Mutating a minibinder against ribosome-binding factor A

Ribosome-binding factor A, here from a Flavobacteriales bacterium, presents a chemically mixed site. Nonpolar side chains on its strands and helices lie among hydroxyls, charges and exposed backbone, so a binder has to cover greasy surface without burying polar groups unpaired. All structures and effects on binding described here come from computation, and none has been measured.

Target sequence: METVRQQKVSRLLQKEIGILFQQSLSHLTSGNIISVTVVRIASDLGFAKIYISVFPEKKPVQYVEALNEQIGEITRALYPKIRNQFRKMPEIRFYHDDSLDYADRINKILPD

Starting binder, a helical chain of 63 residues: SYEYFKRQIQELAKKYNLSFEEQNELFFIFILAGKAAEGKDEKKEADKTMKRLVKYAEREYGQ

Modelled complex:
Amino acid sequence: METVRQQKVSRLLQKEIGILFQQSLSHLTSGNIISVTVVRIASDLGFAKIYISVFPEKKPVQYVEALNEQIGEITRALYPKIRNQFRKMPEIRFYHDDSLDYADRINKILPD
Amino acid sequence: SYEYFKRQIQELAKKYNLSFEEQNELFFIFILAGKAAEGKDEKKEADKTMKRLVKYAEREYGQ
Repeated sequence: METVRQQKVSRLLQKEIGILFQQSLSHLTSGNIISVTVVRIASDLGFAKIYISVFPEKKPVQYVEALNEQIGEITRALYPKIRNQFRKMPEIRFYHDDSLDYADRINKILPD
Repeated sequence: SYEYFKRQIQELAKKYNLSFEEQNELFFIFILAGKAAEGKDEKKEADKTMKRLVKYAEREYGQ
């Protein structure tokens, strides 16, 4: 069960990372549309798992692995945006979100 | 290209004054619909999805 603080900083990370992919890190998207879908942070706030969905990427797992190879560039852009929220900057790692539950949502959400 | 659809979703977010979370949901819906259309004409299916997404946004955030 995540604490209120874990939930708050998870939403902050989701927002700030998403904004970065639209702005200064847009070159890392490689022409894909990206959504940061879930952020899960450890209770000590030392490590965060960043789940992303990408399209039309044909090899999303490989894309995410390549993104993690660029983690230094990503954290250099991210950490100034969140510095006042953390005593120690969290280590982050990206994961591909491949949940099948999302496919079922489309049939219920979109008109027509 | 897919930058076109990204900009279209961003324009929807401006039109309805959406939060980042609401805008991110639109991106996510577009991604899922694109994945579900795999194996078809990707551009044609993306155009259809965008039209559906406009209707969705009007329903959810209109008035």

Each variant is made from, and compared with, the best design so far, called the parent.

Introduced into this binder, Y2E/K6Q is predicted to be a major setback. The binder's Tyr2, in the N-terminal loop, rests on target Ile33, Phe55 and Pro56, while its Lys6, in the first helix, only grazes Ile33. The variant cannot be placed reliably, so its contacts are unknown, but a carboxylate seems a poor match for that nonpolar patch.

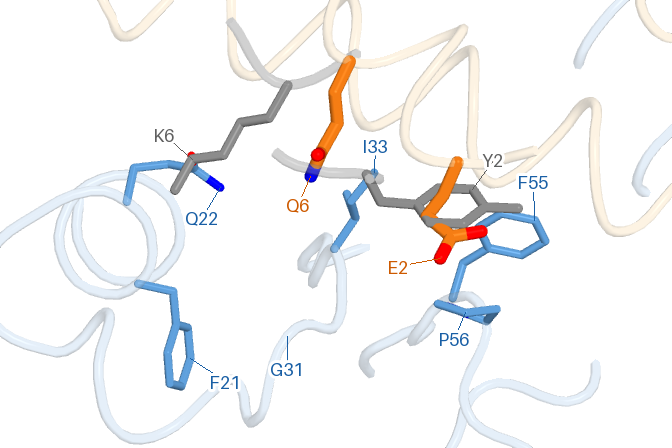
Y2E/K6Q near target Ile33, Phe55 and Pro56, with old side chains gray, new ones orange and target residues blue. The close-ups each come from a single predicted structure, whose polar contacts are dashed; the text counts only contacts that most of the models share.

For Y2S/K6A/E42P/R59N, predicted affinity worsens. Besides the ring at position 2, the binder gives up two third-helix residues: Glu42, which pairs with target Lys58, and Arg59, which hydrogen-bonds to the backbone of target Ile109. No dependable pose emerges, and any of these losses could matter.

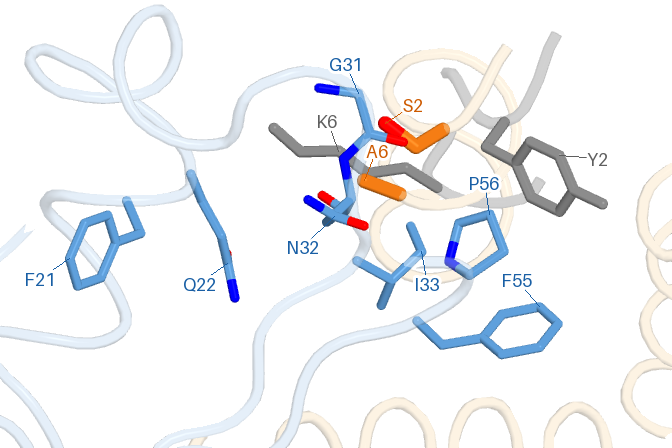
Y2S/K6A near target Ile33, Phe55 and Pro56.

If E42V/Y56W is made, the binder is expected to bind worse. Valine cannot keep the salt bridge to target Lys58, and tryptophan may be too bulky where the binder's Tyr56 lies against target Ile109, Leu110 and Pro111. With the pose uncertain, the two effects cannot be separated.

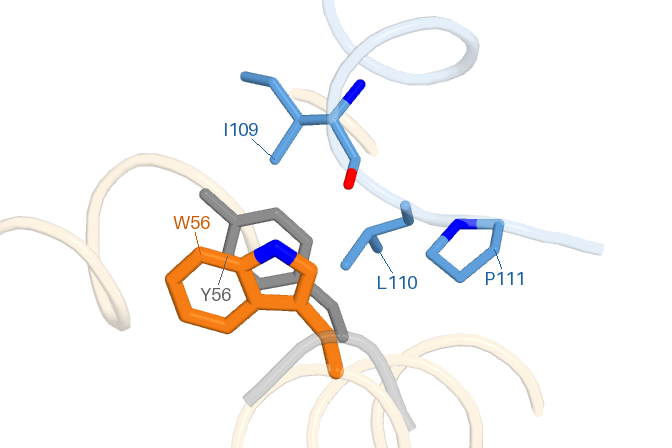
Y56W beside target Ile109, Leu110 and Pro111.

I29W/G34I is also a predicted setback. In the binder's second helix, Ile29 sits against target Ile106 and Leu110, and Gly34 just reaches target Phe55. Both mutations add bulk, so crowding is plausible, though there is no trustworthy pose to show it.

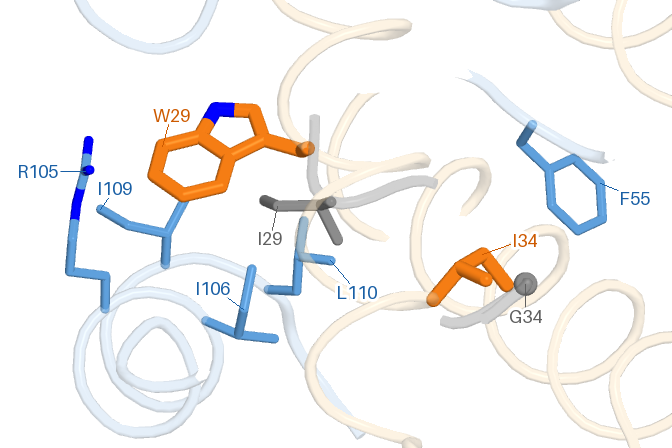
I29W/G34I with target Phe55, Ile106 and Leu110.

With F5A/G34T, predicted affinity falls sharply and the binder has no settled placement. Its Phe5 and Gly34 only brush target Ile33 and Phe55, respectively, so lost contacts explain little. Removing a ring and putting a branched residue into a helix may instead disturb the binder's own fold.

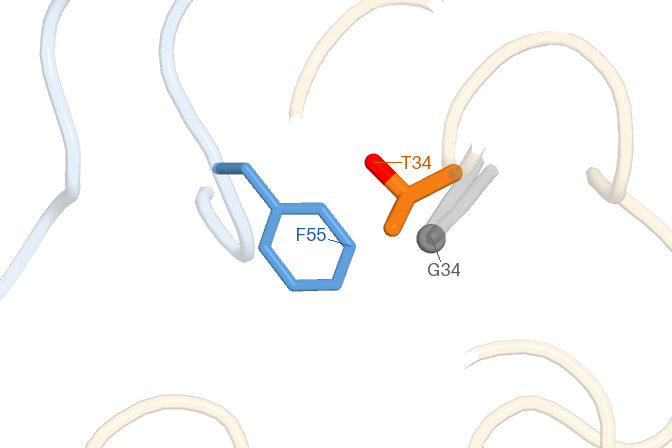
G34T beside target Phe55.

If Y2F/F5N is made, binding is expected to weaken, again with an unresolved pose. Phenylalanine keeps a ring available for target Ile33, Phe55 and Pro56, whereas asparagine makes the binder's position 5 polar. The second is the larger chemical change, but neither is tested alone.

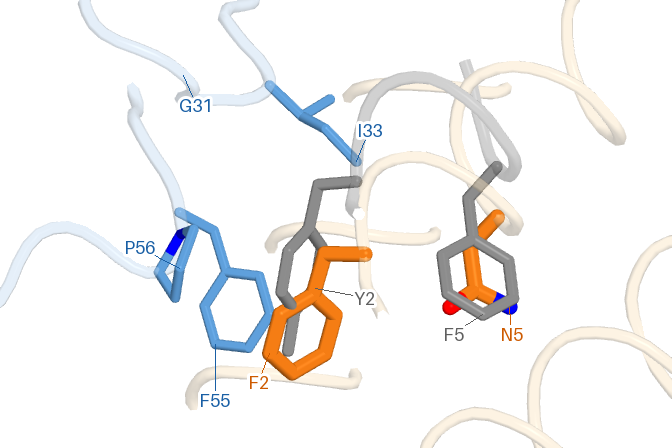
Y2F/F5N near target Ile33, Phe55 and Pro56.

In this binder, I29E/Y56M is a predicted loss. It puts a charge where the binder's Ile29 meets target Ile106 and Leu110, and a flexible chain where its Tyr56 covers target Ile109 through Pro111. The new contacts cannot be determined, but both changes could loosen the cover over this nonpolar stretch.

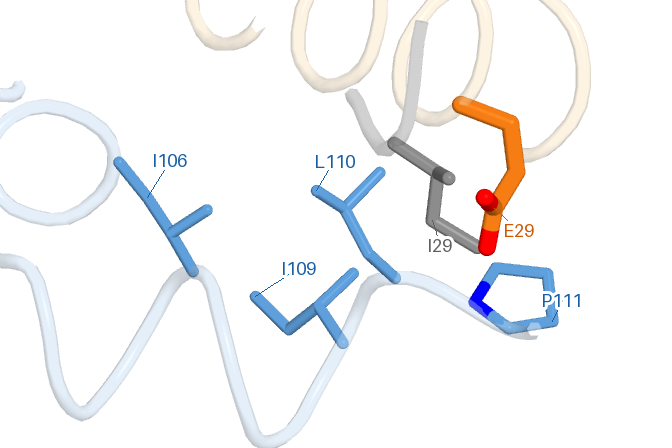
I29E near target Ile106, Ile109 and Leu110.

Predicted affinity for F28M/G34K is much lower, with no reliable pose. The binder's Phe28 spans target Ser35, Thr37, Ser53 and Tyr102, a surface that methionine may cover less well. Lysine joins isoleucine and threonine as a Gly34 replacement in a losing variant, hinting that this binder position has little room.

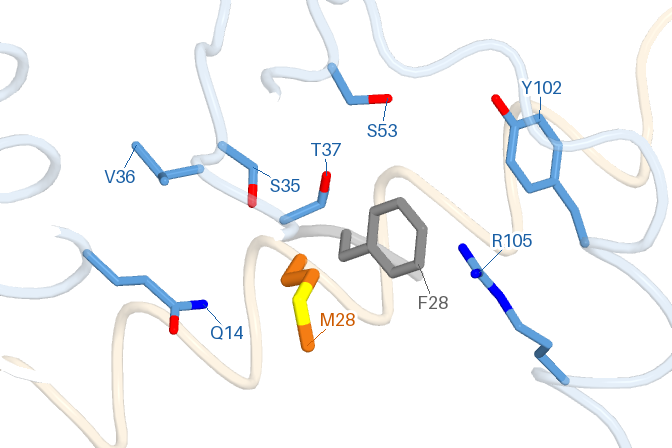
F28M among target Ser35, Thr37, Ser53 and Tyr102.

If F27A/L32Q is made, the binder is predicted to bind better. In its second helix, Phe27 lies on target Gln22 and Ile33, whereas Ala27 only skims target Ile33 through Ser35. The binder's Leu32 contacts target Tyr102 and Ile106; Gln32 keeps Ile106 and adds a hydrogen bond to the backbone of target Ser99. The binder's Phe28 also loses target Ser35. An amide may suit this partly polar spot, or the smaller alanine may let the helix settle. Both mutations pass into the new parent.

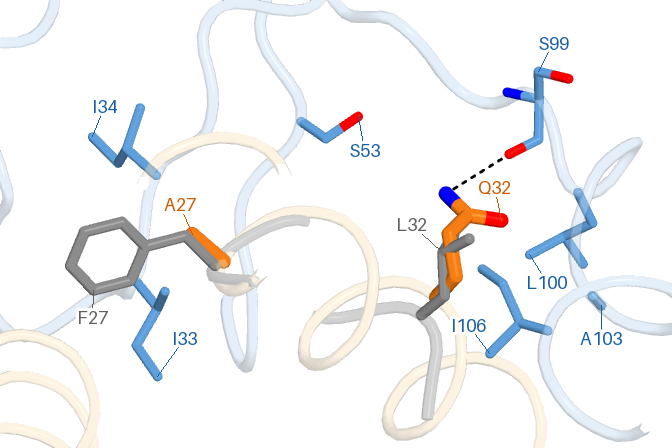
L32Q/F27A with target Ile33, Ile34, Ser99 and Ile106.

Added to this parent, Y2F/E25L is a predicted improvement. The binder's Phe2 keeps target Phe55 and Pro56 but no longer rests on Ile33, and its position 25 has no lasting target contact as either residue. The contacts do not explain the gain, though leucine may stabilize the second helix. The result casts suspicion on F5N in the earlier Y2F variant, although the parent differs. Both mutations are kept.

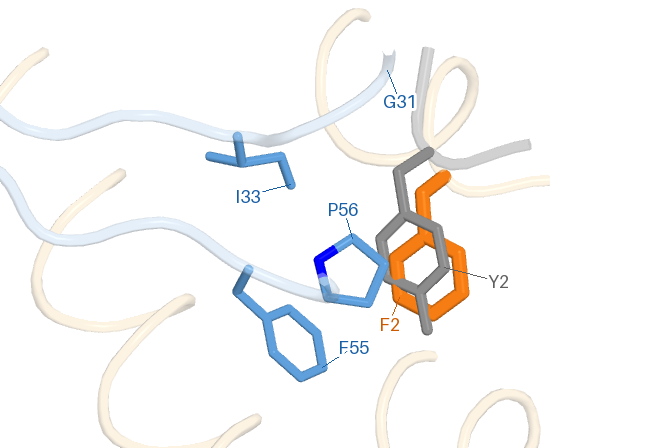
Y2F near target Ile33, Phe55 and Pro56.

For F2Q/E3H/F20E/E42Q, predicted affinity drops steeply and the pose becomes uncertain. The binder loses its Phe2 ring from target Phe55 and Pro56, its Phe20 ring from target Gln14, Lys15 and Gly18, and its Glu42 charge opposite target Lys58. Its Glu3 only grazes target Gly31. Making two contacting rings polar is a likely cost.

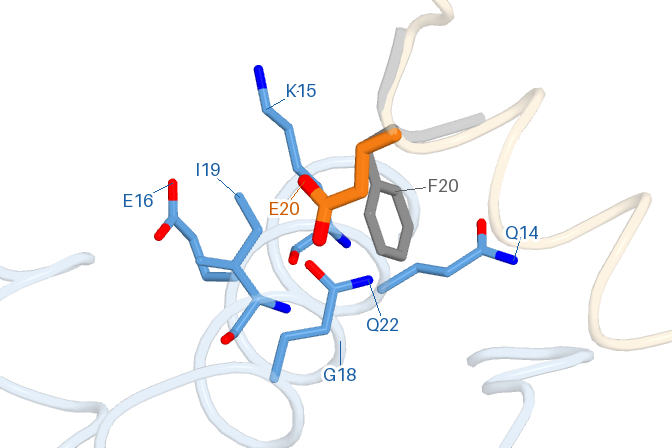
F20E near target Gln14, Lys15 and Gly18, with the variant overlaid on the parent's pose.

If F2S/K6R/Q23E/I31F is made, binding is expected to be far weaker, and no convincing pose is found. The binder's Ile31 nestles among target Ile33, Ile34, Ser35, Ser53 and Phe55, where a rigid ring may not fit. The variant also removes the binder's Phe2 ring, alters its Lys6, now hydrogen-bonded to target Thr29, and puts a charge near target Gln22, so the cause is open.

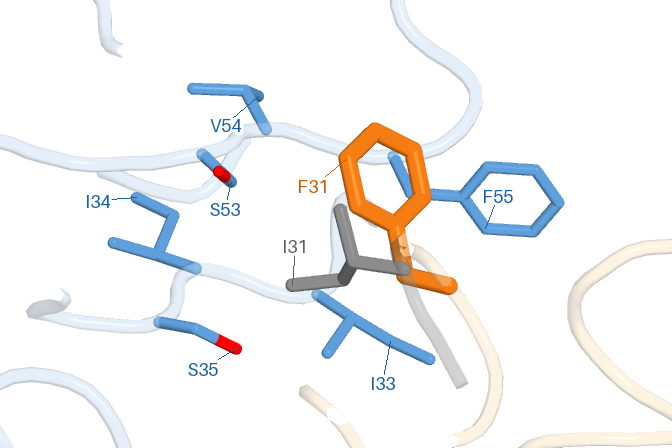
I31F among target Ile33, Ile34, Ser35, Ser53 and Phe55.

Introduced into the parent, F5T/Q23R is a large predicted setback. Yet the binder's Thr5 and Arg23 sit against target Ile33 and Gln22, respectively, which the old residues scarcely reach, and its Tyr56 gains target Ile109. These contacts do not account for the loss. As with alanine and asparagine at position 5, the binder may miss the support that Phe5 gives its fold.

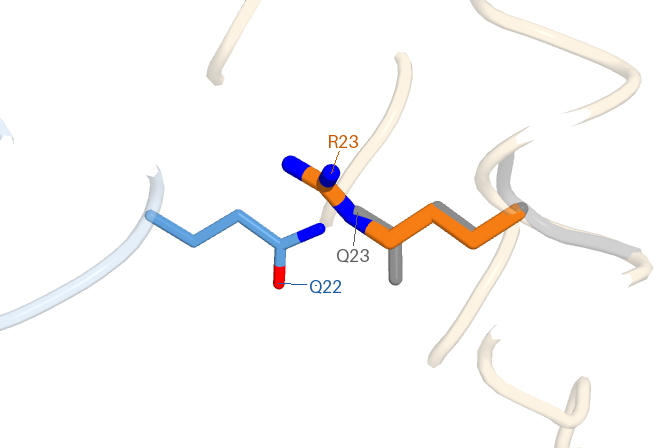
Q23R beside target Gln22.

With F28N/R59S, predicted affinity is greatly reduced. The binder's Phe28 covers target Thr37, Tyr102 and Ile106, but Asn28 keeps only Tyr102, and its Ser59 loses the bond that arginine makes to target Ile109. The binder's Gln32 shifts its backbone partners from target Ser99 to Tyr102 and Ala103, and its Arg52 releases the backbone of target Asn107 and Pro111. The shorter side chains appear to loosen the hold along the target's C-terminal end.

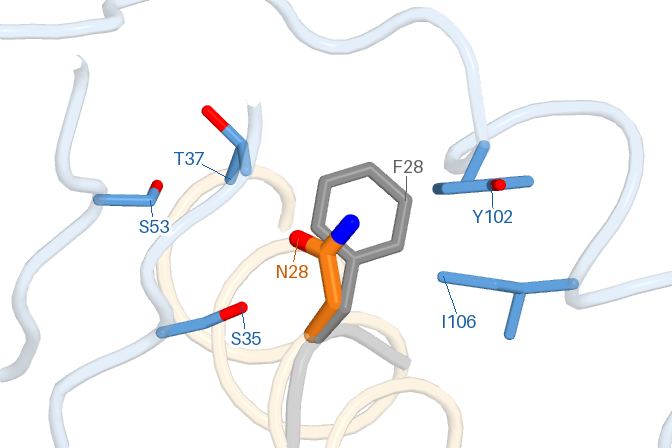
F28N near target Thr37, Tyr102 and Ile106.

If F20Y/Q23K/F28E/Q32A is made, the binder is expected to bind far worse. Its Glu28 leaves the Phe28 site for target Arg105, forming a salt bridge, and Ile109. Its Tyr20 moves to target Ile19, Gln22 and Gln23, while its Lys23 still only grazes target Gln22. The binder's Ala32 and Asn24 lose backbone hydrogen bonds to target Ser99 and Val36, respectively. The binder seems to slide, and the new ion pair apparently cannot repay the lost fit.

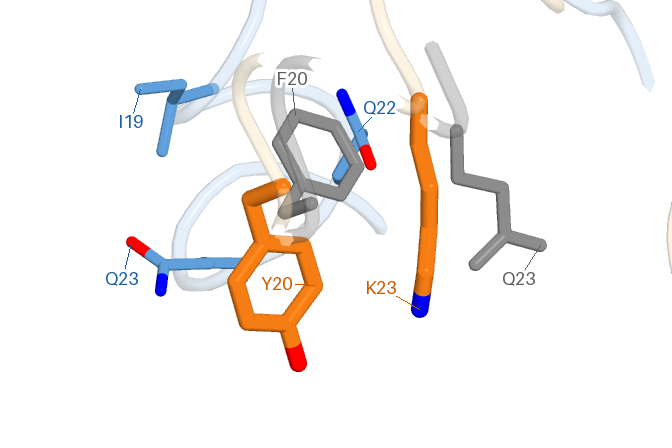
F20Y/Q23K near target Ile19, Gln22 and Gln23, with the parent overlaid on the variant's pose.

In this binder, F20Y/E22Q/E42I/T49I is a predicted improvement. Its Tyr20 lies on target Lys15, Gly18 and Ile19, close to the Phe20 site, so tyrosine itself is tolerated. Its Ile42 rests on target Pro56, giving up the Phe55 contact and Lys58 salt bridge of glutamate. Binder positions 22 and 49 make no steady target contact before or after. The binder's Phe2 gains target Ile33 and a backbone-to-backbone hydrogen bond with target Gly31, and its Tyr56 gains target Ile109, while its Lys55 stops packing against target Asp112. Better nonpolar packing may outweigh an exposed ion pair, though no single mutation can be credited. All four are carried forward.

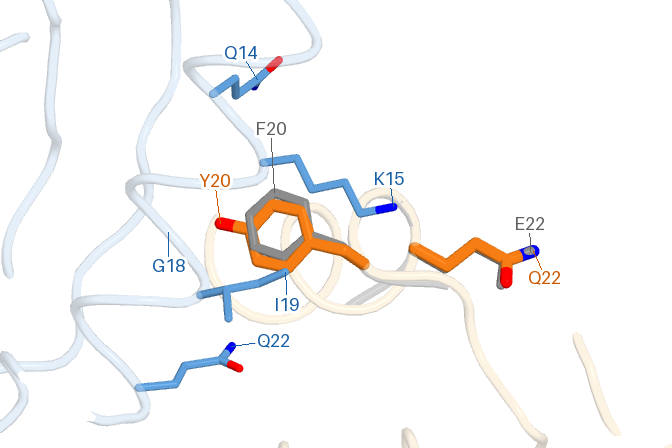
F20Y/E22Q near target Lys15, Gly18 and Ile19.

For F2H/F5N/R52T/K55R, predicted affinity is far lower, without a credible pose. The binder's Arg52 hydrogen-bonds to the backbone of target Leu110 and Pro111 and pairs with target Asp112, a reach and charge that threonine lacks. Its Lys55 also holds Pro111 and Asp112. With both N-terminal phenylalanines replaced too, both ends of the interface may suffer.

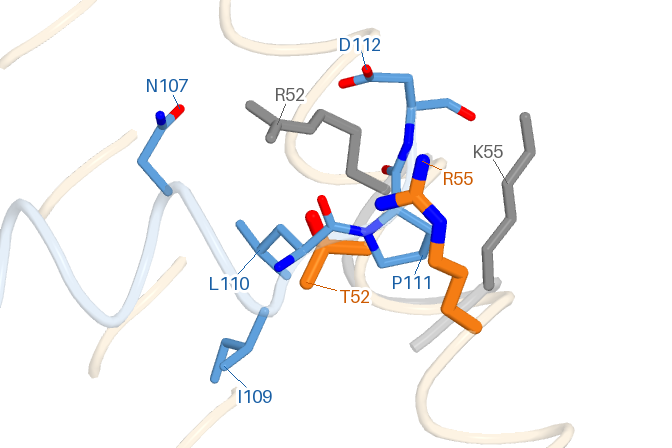
R52T/K55R near target Leu110, Pro111 and Asp112, with the variant overlaid on the parent's pose.

The best design carries Y2F/F20Y/E22Q/E25L/F27A/L32Q/E42I/T49I. It has a confidently modelled interface and is predicted to bind far better than the start.

Final sequence: SFEYFKRQIQELAKKYNLSYEQQNLLAFIFIQAGKAAEGKDIKKEADKIMKRLVKYAEREYGQ

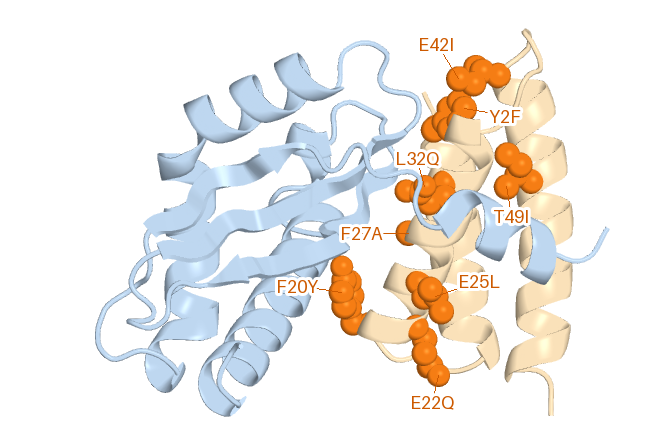
The final complex, with the target pale blue, the binder pale orange and side chains that differ from the start as orange spheres.

For this target, the predictions favor nonpolar cover of two patches, although grouped mutations make each preference an inference. Target Ile33, Phe55 and Pro56 take the binder's Phe2, Ile9, Phe30, Ile31 and Ile42. Target Tyr102, Ile106, Ile109 and Leu110 take its Phe28, Ile29 and Tyr56. An aromatic ring at binder position 20 covers the target helix around Gly18.

Polar anchors complete the modelled fit. The binder's Asn24 holds target Ser35 and Val36, its Lys6 holds target Thr29, and its long, basic Arg52, Lys55 and Arg59 reach the backbone from target Ile109 to Asp112. The salt bridge to target Lys58 appears dispensable, and the hydrogen bond from the binder's Gln32 is not a steady feature of the final model.

In the binder, the predictions argue against polar replacements for Phe2, Phe28 or Ile29, added bulk at Ile29, Ile31 or Gly34, and shortening Arg52 or Arg59. They also favor keeping Phe5, which hardly meets the target, since every variant that replaces it fares worse.